Researcher: A lone phenylalanine sits among prolines, glycines and aliphatic residues in a patch of our target, a non-specific lipid-transfer protein from Rosaceae. We want a 66-residue minibinder against this protein.

The target sequence is: MARFEVSARGFAFTVLLVSMVVTTPYATNATITCGEVTALLTPCIPFGVLGGIVPPDCCAGIKGLNAAQNTTEDRRIACTCIQEGAARIPLIDYDRINTLGDLCGSPCPYKVYPSTDCSQVS

The starting binder is: DYEIDMLKEIFRLILAQGANREQFRGFKYKIRPYRNEEFVEFMVEELEDHGIDEEEIEEIIDFLLA

Co-folded model of the target and the binder:
Amino acid sequence: MARFEVSARGFAFTVLLVSMVVTTPYATNATITCGEVTALLTPCIPFGVLGGIVPPDCCAGIKGLNAAQNTTEDRRIACTCIQEGAARIPLIDYDRINTLGDLCGSPCPYKVYPSTDCSQVS
Amino acid sequence: DYEIDMLKEIFRLILAQGANREQFRGFKYKIRPYRNEEFVEFMVEELEDHGIDEEEIEEIIDFLLA
């Protein structure tokens, strides 16, 4: 059983890279960027494609993203970033990714599909 | 093929997250159309880079290809 669990030996490199990102002031309160959205939501990609358990880092990213969306403009930008990012992932399940807010206890006020008009997000 | 490249990146992500049996099972079904010698070699190399020993690598690969 434990043989199917891969050790987190690579965490040393991952933690170092995350620490470098955390120490940079890329997360400003002025305007959210697609780079920030991508960085926060990258851990969610395996869930969106494969299903299964939502990784803890994905929920942390969802919570961080929802906390960073303070204005209508922030929500429209984030909506667009998610829509464009998901479109580059042809195996993604849109219904599954739209459940993440509820699964992580951080409900999102909008859903993102290829048909979503992000300019109408309030 | 961008689909193969995306599956490779997903494999890297699940290994970085401390992959468990459920993620390997989901991955097994997604890779079925793309299981070739080159993709298997990719998976072995990634597992080796994460410090997984050869015996466990064989078990993981056997599971993924079954």

Modeller: All structures and binding effects here are computed predictions, not laboratory measurements. The starting binder has no reliable pose on the target.

Researcher: What does L15→I + A19→E + L47→I do?

Modeller: Predicted binding is reduced. The replacements fall in the binder's first helix, the following loop and the third helix. Neither version docks convincingly, so contacts offer no explanation.

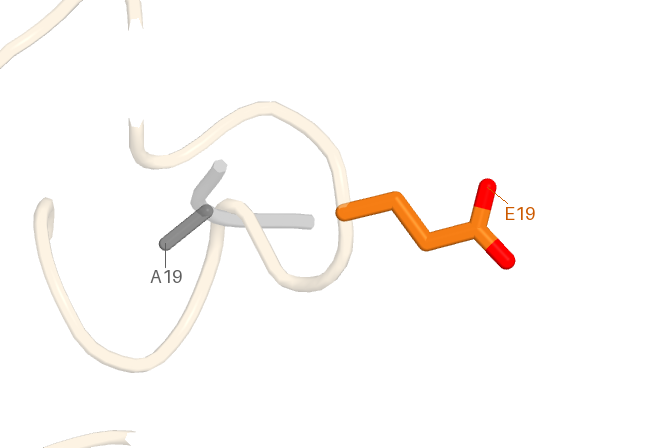
A19→E, with the old binder laid onto the new pose and no target residue near enough to draw; close-ups show old side chains in gray, new ones in orange and target residues in blue. Throughout, dashed lines are the polar contacts of just the one model drawn; the text follows the consensus of the predictions, so the two can differ.

Researcher: And K30→M + E56→Q?

Modeller: It scores below the starting design. Removing a charge from each of the second and fourth helices leaves the placement uncertain, and the start is kept.

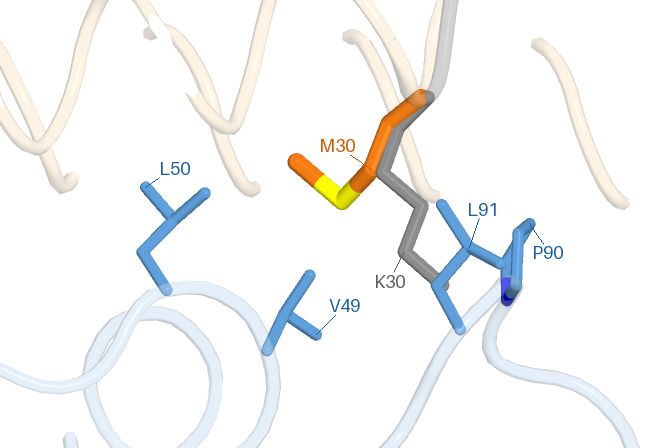
K30→M near target V49, L50, P90 and L91, with the old binder laid onto the new pose.

Researcher: What about M6→T + G26→A?

Modeller: The predicted effect is positive, and this becomes the best design so far. A credible pose appears, with T6 in the first helix grazing target R88, I89 and P90, and A26 in the second resting on target L50. Alanine favors a helix more than glycine does and offers leucine a methyl group, though either replacement could be responsible.

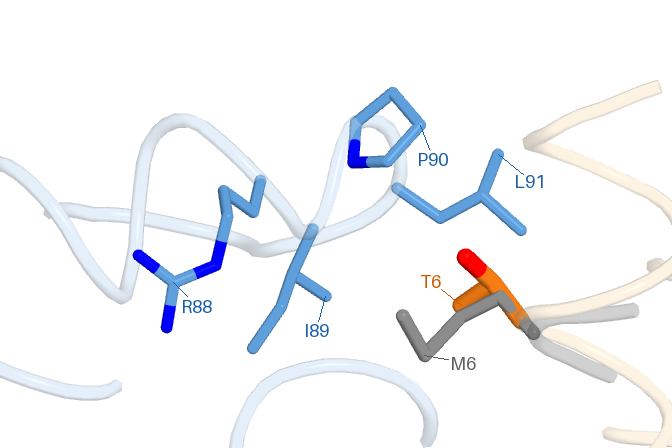
M6→T beside target R88, I89, P90 and L91.

Researcher: How does A16→K + N20→D fare?

Modeller: Predicted binding is improved, and both are kept. Binder position 16 makes no lasting contact either way. In the loop, N20 only brushed target I53, whereas D20 lies against it and hydrogen-bonds to its backbone, plausibly through an exposed NH suited to a carboxylate. The pose also shifts, and binder Q23 meets target L50.

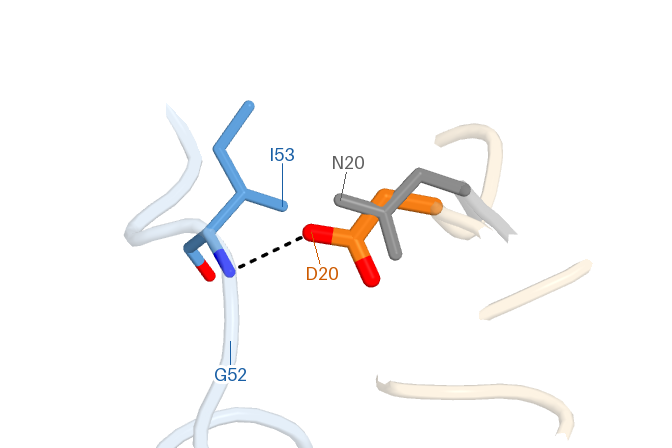
N20→D beside target G52 and I53.

Researcher: What happens with Q17→Y + E37→P + E45→R?

Modeller: Predicted binding is essentially unchanged, so none is adopted. Q17, in the first helix, hydrogen-bonds to the backbone of target P43 and touches P55. Tyrosine gives up that bond and lies against P43, P55 and D57, perhaps an even trade. The third-helix replacements make no steady contact.

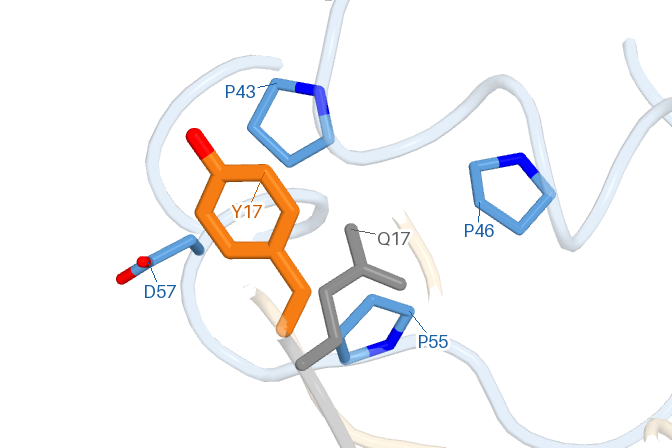
Q17→Y among target P43, P46, P55 and D57.

Researcher: And L13→S + Q17→N + D20→E?

Modeller: It scores far below the best design so far, and the pose becomes unreliable. Binder L13 covered target T42 and P46, which small, polar serine probably cannot do. The other replacements alter the reach of side chains that bonded to target backbone, so any of them could contribute.

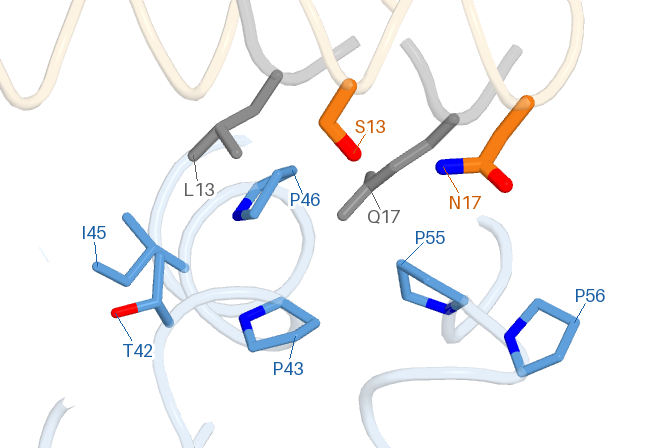
Q17→N and L13→S near target T42, P43, I45, P46, P55 and P56.

Researcher: What does the model make of Q17→L + F27→L?

Modeller: The predicted effect is strongly negative. L17 loses the hydrogen bond but touches target P43, P55 and D57, as tyrosine did without penalty. L27, in the second helix, still meets target L50. The contacts do not explain the drop, although the smaller side chain at 27 might support the interface less well.

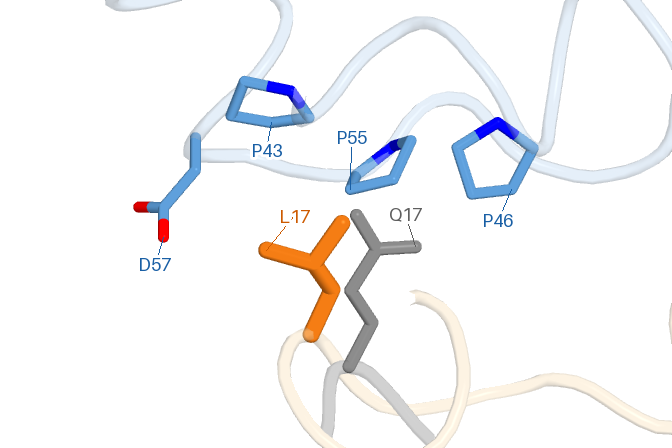
Q17→L among target P43, P46, P55 and D57.

Researcher: How about Q17→K + Q23→F?

Modeller: By the model, it is much less likely to bind. No dependable pose remains. Q23, in the second helix, lay against target L50 and G52 and hydrogen-bonded to the backbone of G51. A phenyl ring cannot make that bond, but Q17's bond to target P43 disappears too, so the causes are entangled.

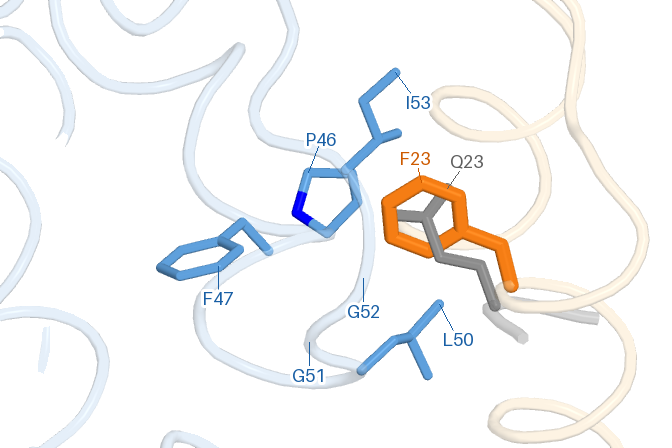
Q23→F near target P46, F47, L50, G51, G52 and I53, with the variant laid onto the earlier design's pose.

Researcher: What does I10→V do alone?

Modeller: Predicted binding is improved, and valine is carried forward. Isoleucine, midway along the first helix, touched target I45, V49 and L50. Valine keeps V49 and L50, while binder E3 gains target L91. Trimming a carbon may let the helix sit more comfortably against this hydrophobic surface.

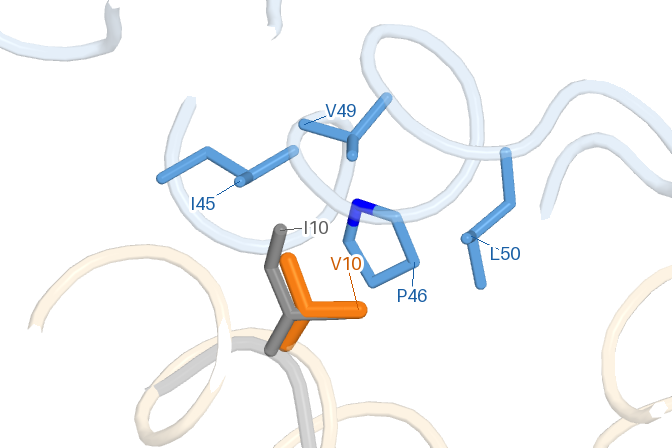
I10→V facing target I45, P46, V49 and L50.

Researcher: And Y2→E + A19→S?

Modeller: The pair is superior by the score and is kept. At the start of the first helix, E2 touches target P90 as tyrosine did, while S19 in the loop newly skims target I53. Binder K30 gains target L50, and Q23 loses G52. These small differences give no clear cause.

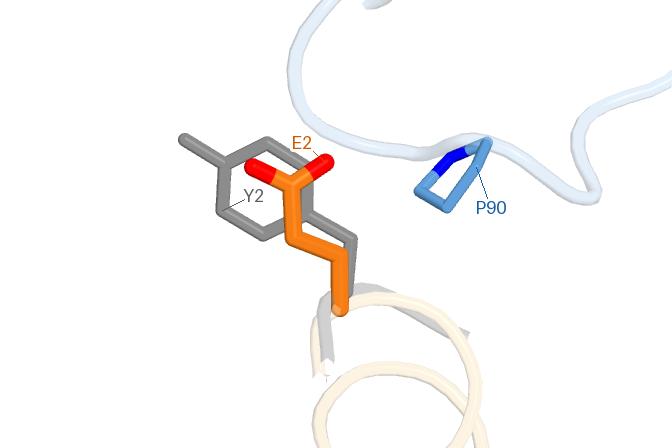
Y2→E beside target P90, with the old binder laid onto the new pose.

Researcher: What comes of Q23→Y + F24→Y?

Modeller: Predicted binding is sharply reduced. In the best design so far, Q23 rests on target L50 and bonds to the backbones of G51 and I53. Tyrosine bonds to I53 and leans on it, but loses L50 and G51, suggesting that a slim amide fits this turn better. Binder position 24 has no steady target contact either way, though its new hydroxyl could disturb the fold.

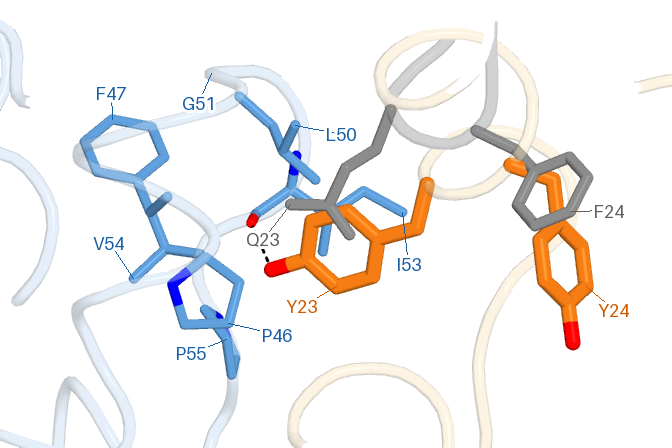
Q23→Y and F24→Y near target P46, F47, L50, G51, I53, V54 and P55.

Researcher: And M43→L?

Modeller: Predicted binding is about the same, and methionine stays. Neither side chain at this third-helix position holds a target contact, which fits a neutral hydrophobic exchange.

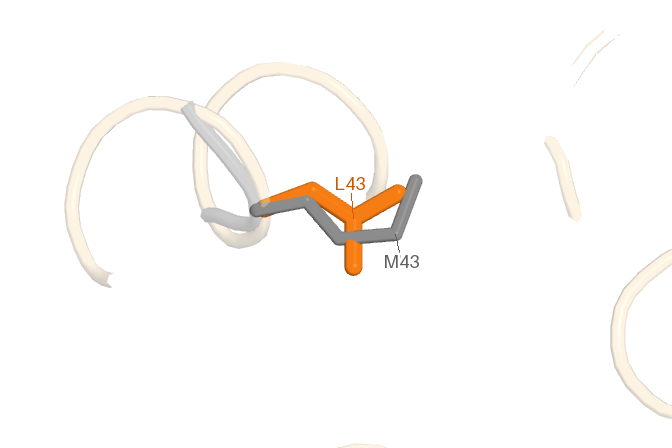
M43→L, with no target residue near enough to draw.

Researcher: How does L7→W + Q23→F compare?

Modeller: It is far inferior by the score, with no trustworthy pose. L7, in the first helix, lay against target L91, where tryptophan may be too bulky. Phenylalanine again removes Q23's ability to bond to target backbone, though neither replacement is tested alone.

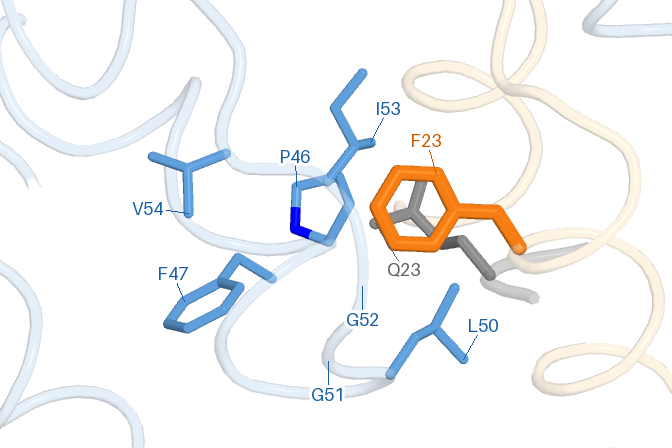
Q23→F near target P46, F47, L50, G51, G52, I53 and V54, with the variant laid onto the earlier design's pose.

Researcher: What about V10→L + D20→L?

Modeller: The predicted effect is heavily negative, and the binder no longer docks reliably. V10 sits against target P46, V49 and L50, and leucine may crowd a spot where even isoleucine scores below valine. D20 only grazes target I53 by now, but replacing it with a hydrophobic residue could also unsettle the binder's loop.

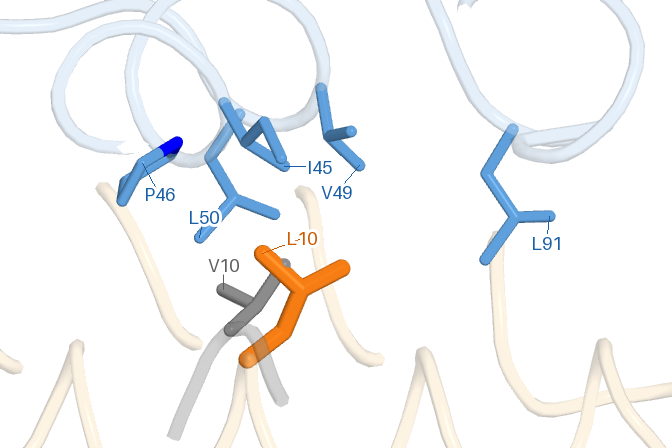
V10→L facing target I45, P46, V49, L50 and L91.

Researcher: And T6→M + Q17→I?

Modeller: It scores far below the best design so far. T6 lightly touched target V49 and R88 through L91. Methionine presses on I89 and P90, while binder E2 and E3 lose P90, as though the longer side chain displaces the helix tip. I17 keeps target P43 and P55 but drops the hydrogen bond, which may also cost something.

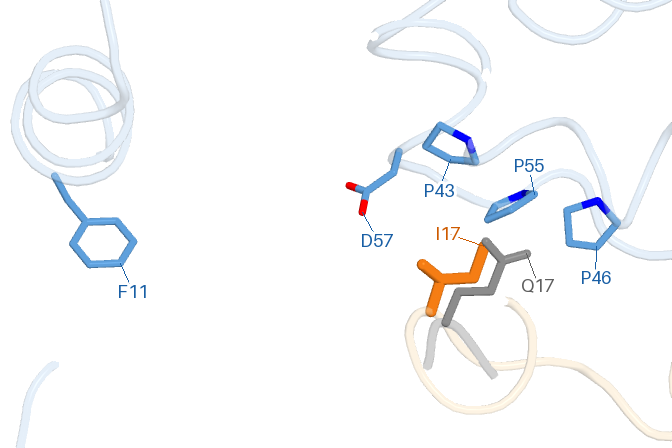
Q17→I near target F11, P43, P46, P55 and D57.

Researcher: What does I4→A + E9→F + Q17→Y give?

Modeller: By the model, it is more likely to bind, and all three first-helix replacements are kept. Position 4 makes no steady contact either way, while F9 newly brushes target T42 and I45. Y17 again trades the hydrogen bond for contact with target P43, P55 and D57. The pose shifts, bringing binder D20 onto target I53 and E22 onto G52. Aromatic rings pair well with prolines, but this tyrosine was part of a neutral step earlier, so it cannot take sole credit.

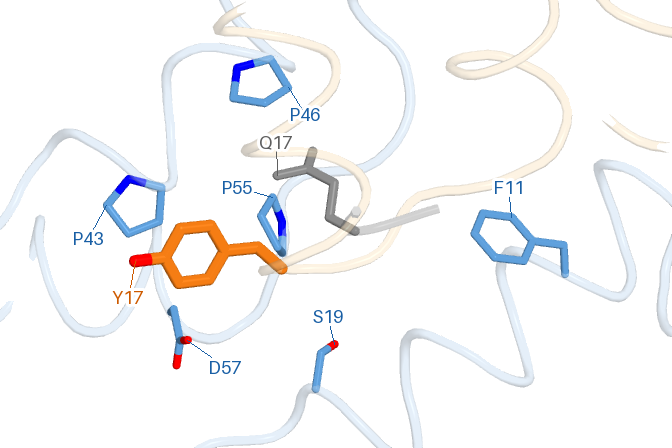
Q17→Y near target F11, S19, P43, P46, P55 and D57.

Researcher: And E3→V?

Modeller: Predicted binding is effectively unchanged, so glutamate stays. Both side chains touch target P90 and L91 from the start of the first helix, suggesting that charge matters little there. The pose moves and binder I14 gains target L50, without evident benefit.

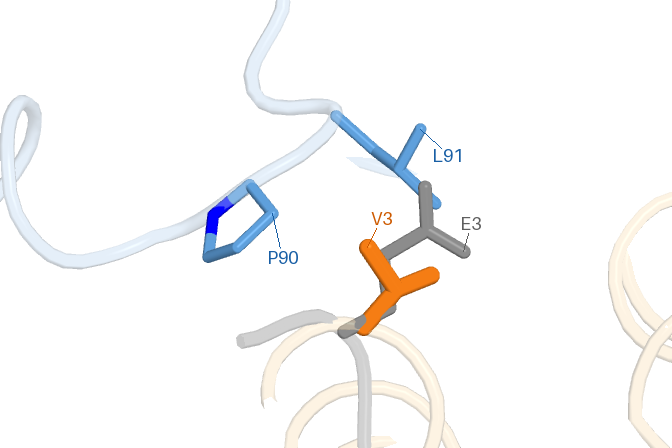
E3→V beside target P90 and L91.

Researcher: Which design comes out best overall?

Modeller: The one produced by I4→A + E9→F + Q17→Y. It scores far above the start and has a confidently predicted interface.

Its sequence is: DEEADTLKFVFRLILKYGSDREQFRAFKYKIRPYRNEEFVEFMVEELEDHGIDEEEIEEIIDFLLA

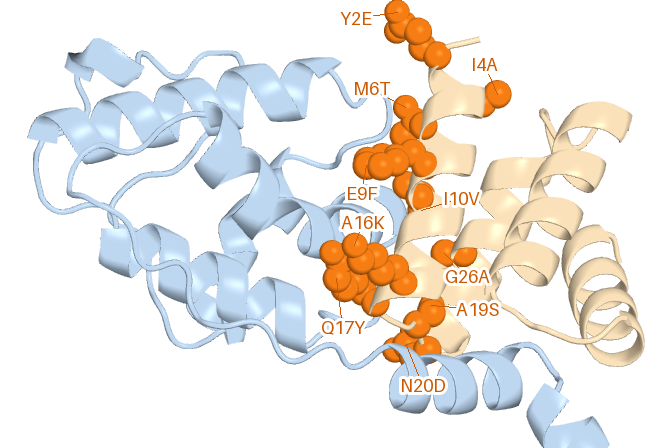
The final complex, with the target in pale blue, the binder in pale orange and side chains that differ from the start as orange spheres.

Researcher: So what does this target want from a binder?

Modeller: The predictions favor close hydrophobic packing around target P46 and L50. The binder's first helix supplies a small V10, flanked by L13 and I14, while the second surrounds L50 with Q23, A26, F27 and K30. At one edge, binder E3, a compact T6 and L7 meet target P90 and L91. At the other, binder Y17 spans target P43, P55 and D57, where glutamine with its hydrogen bond also serves. The target's G51 to I53 loop suits polar partners for its backbone, here binder D20 and Q23.

The predictions disfavor designs with longer side chains at binder positions 6 and 10, tryptophan at 7, serine at 13, leucine at 20 or 27, aromatic rings at 23, or asparagine, lysine, leucine or isoleucine at 17. Most of those warnings come from combined replacements, and only the preference for valine over isoleucine at 10 is isolated.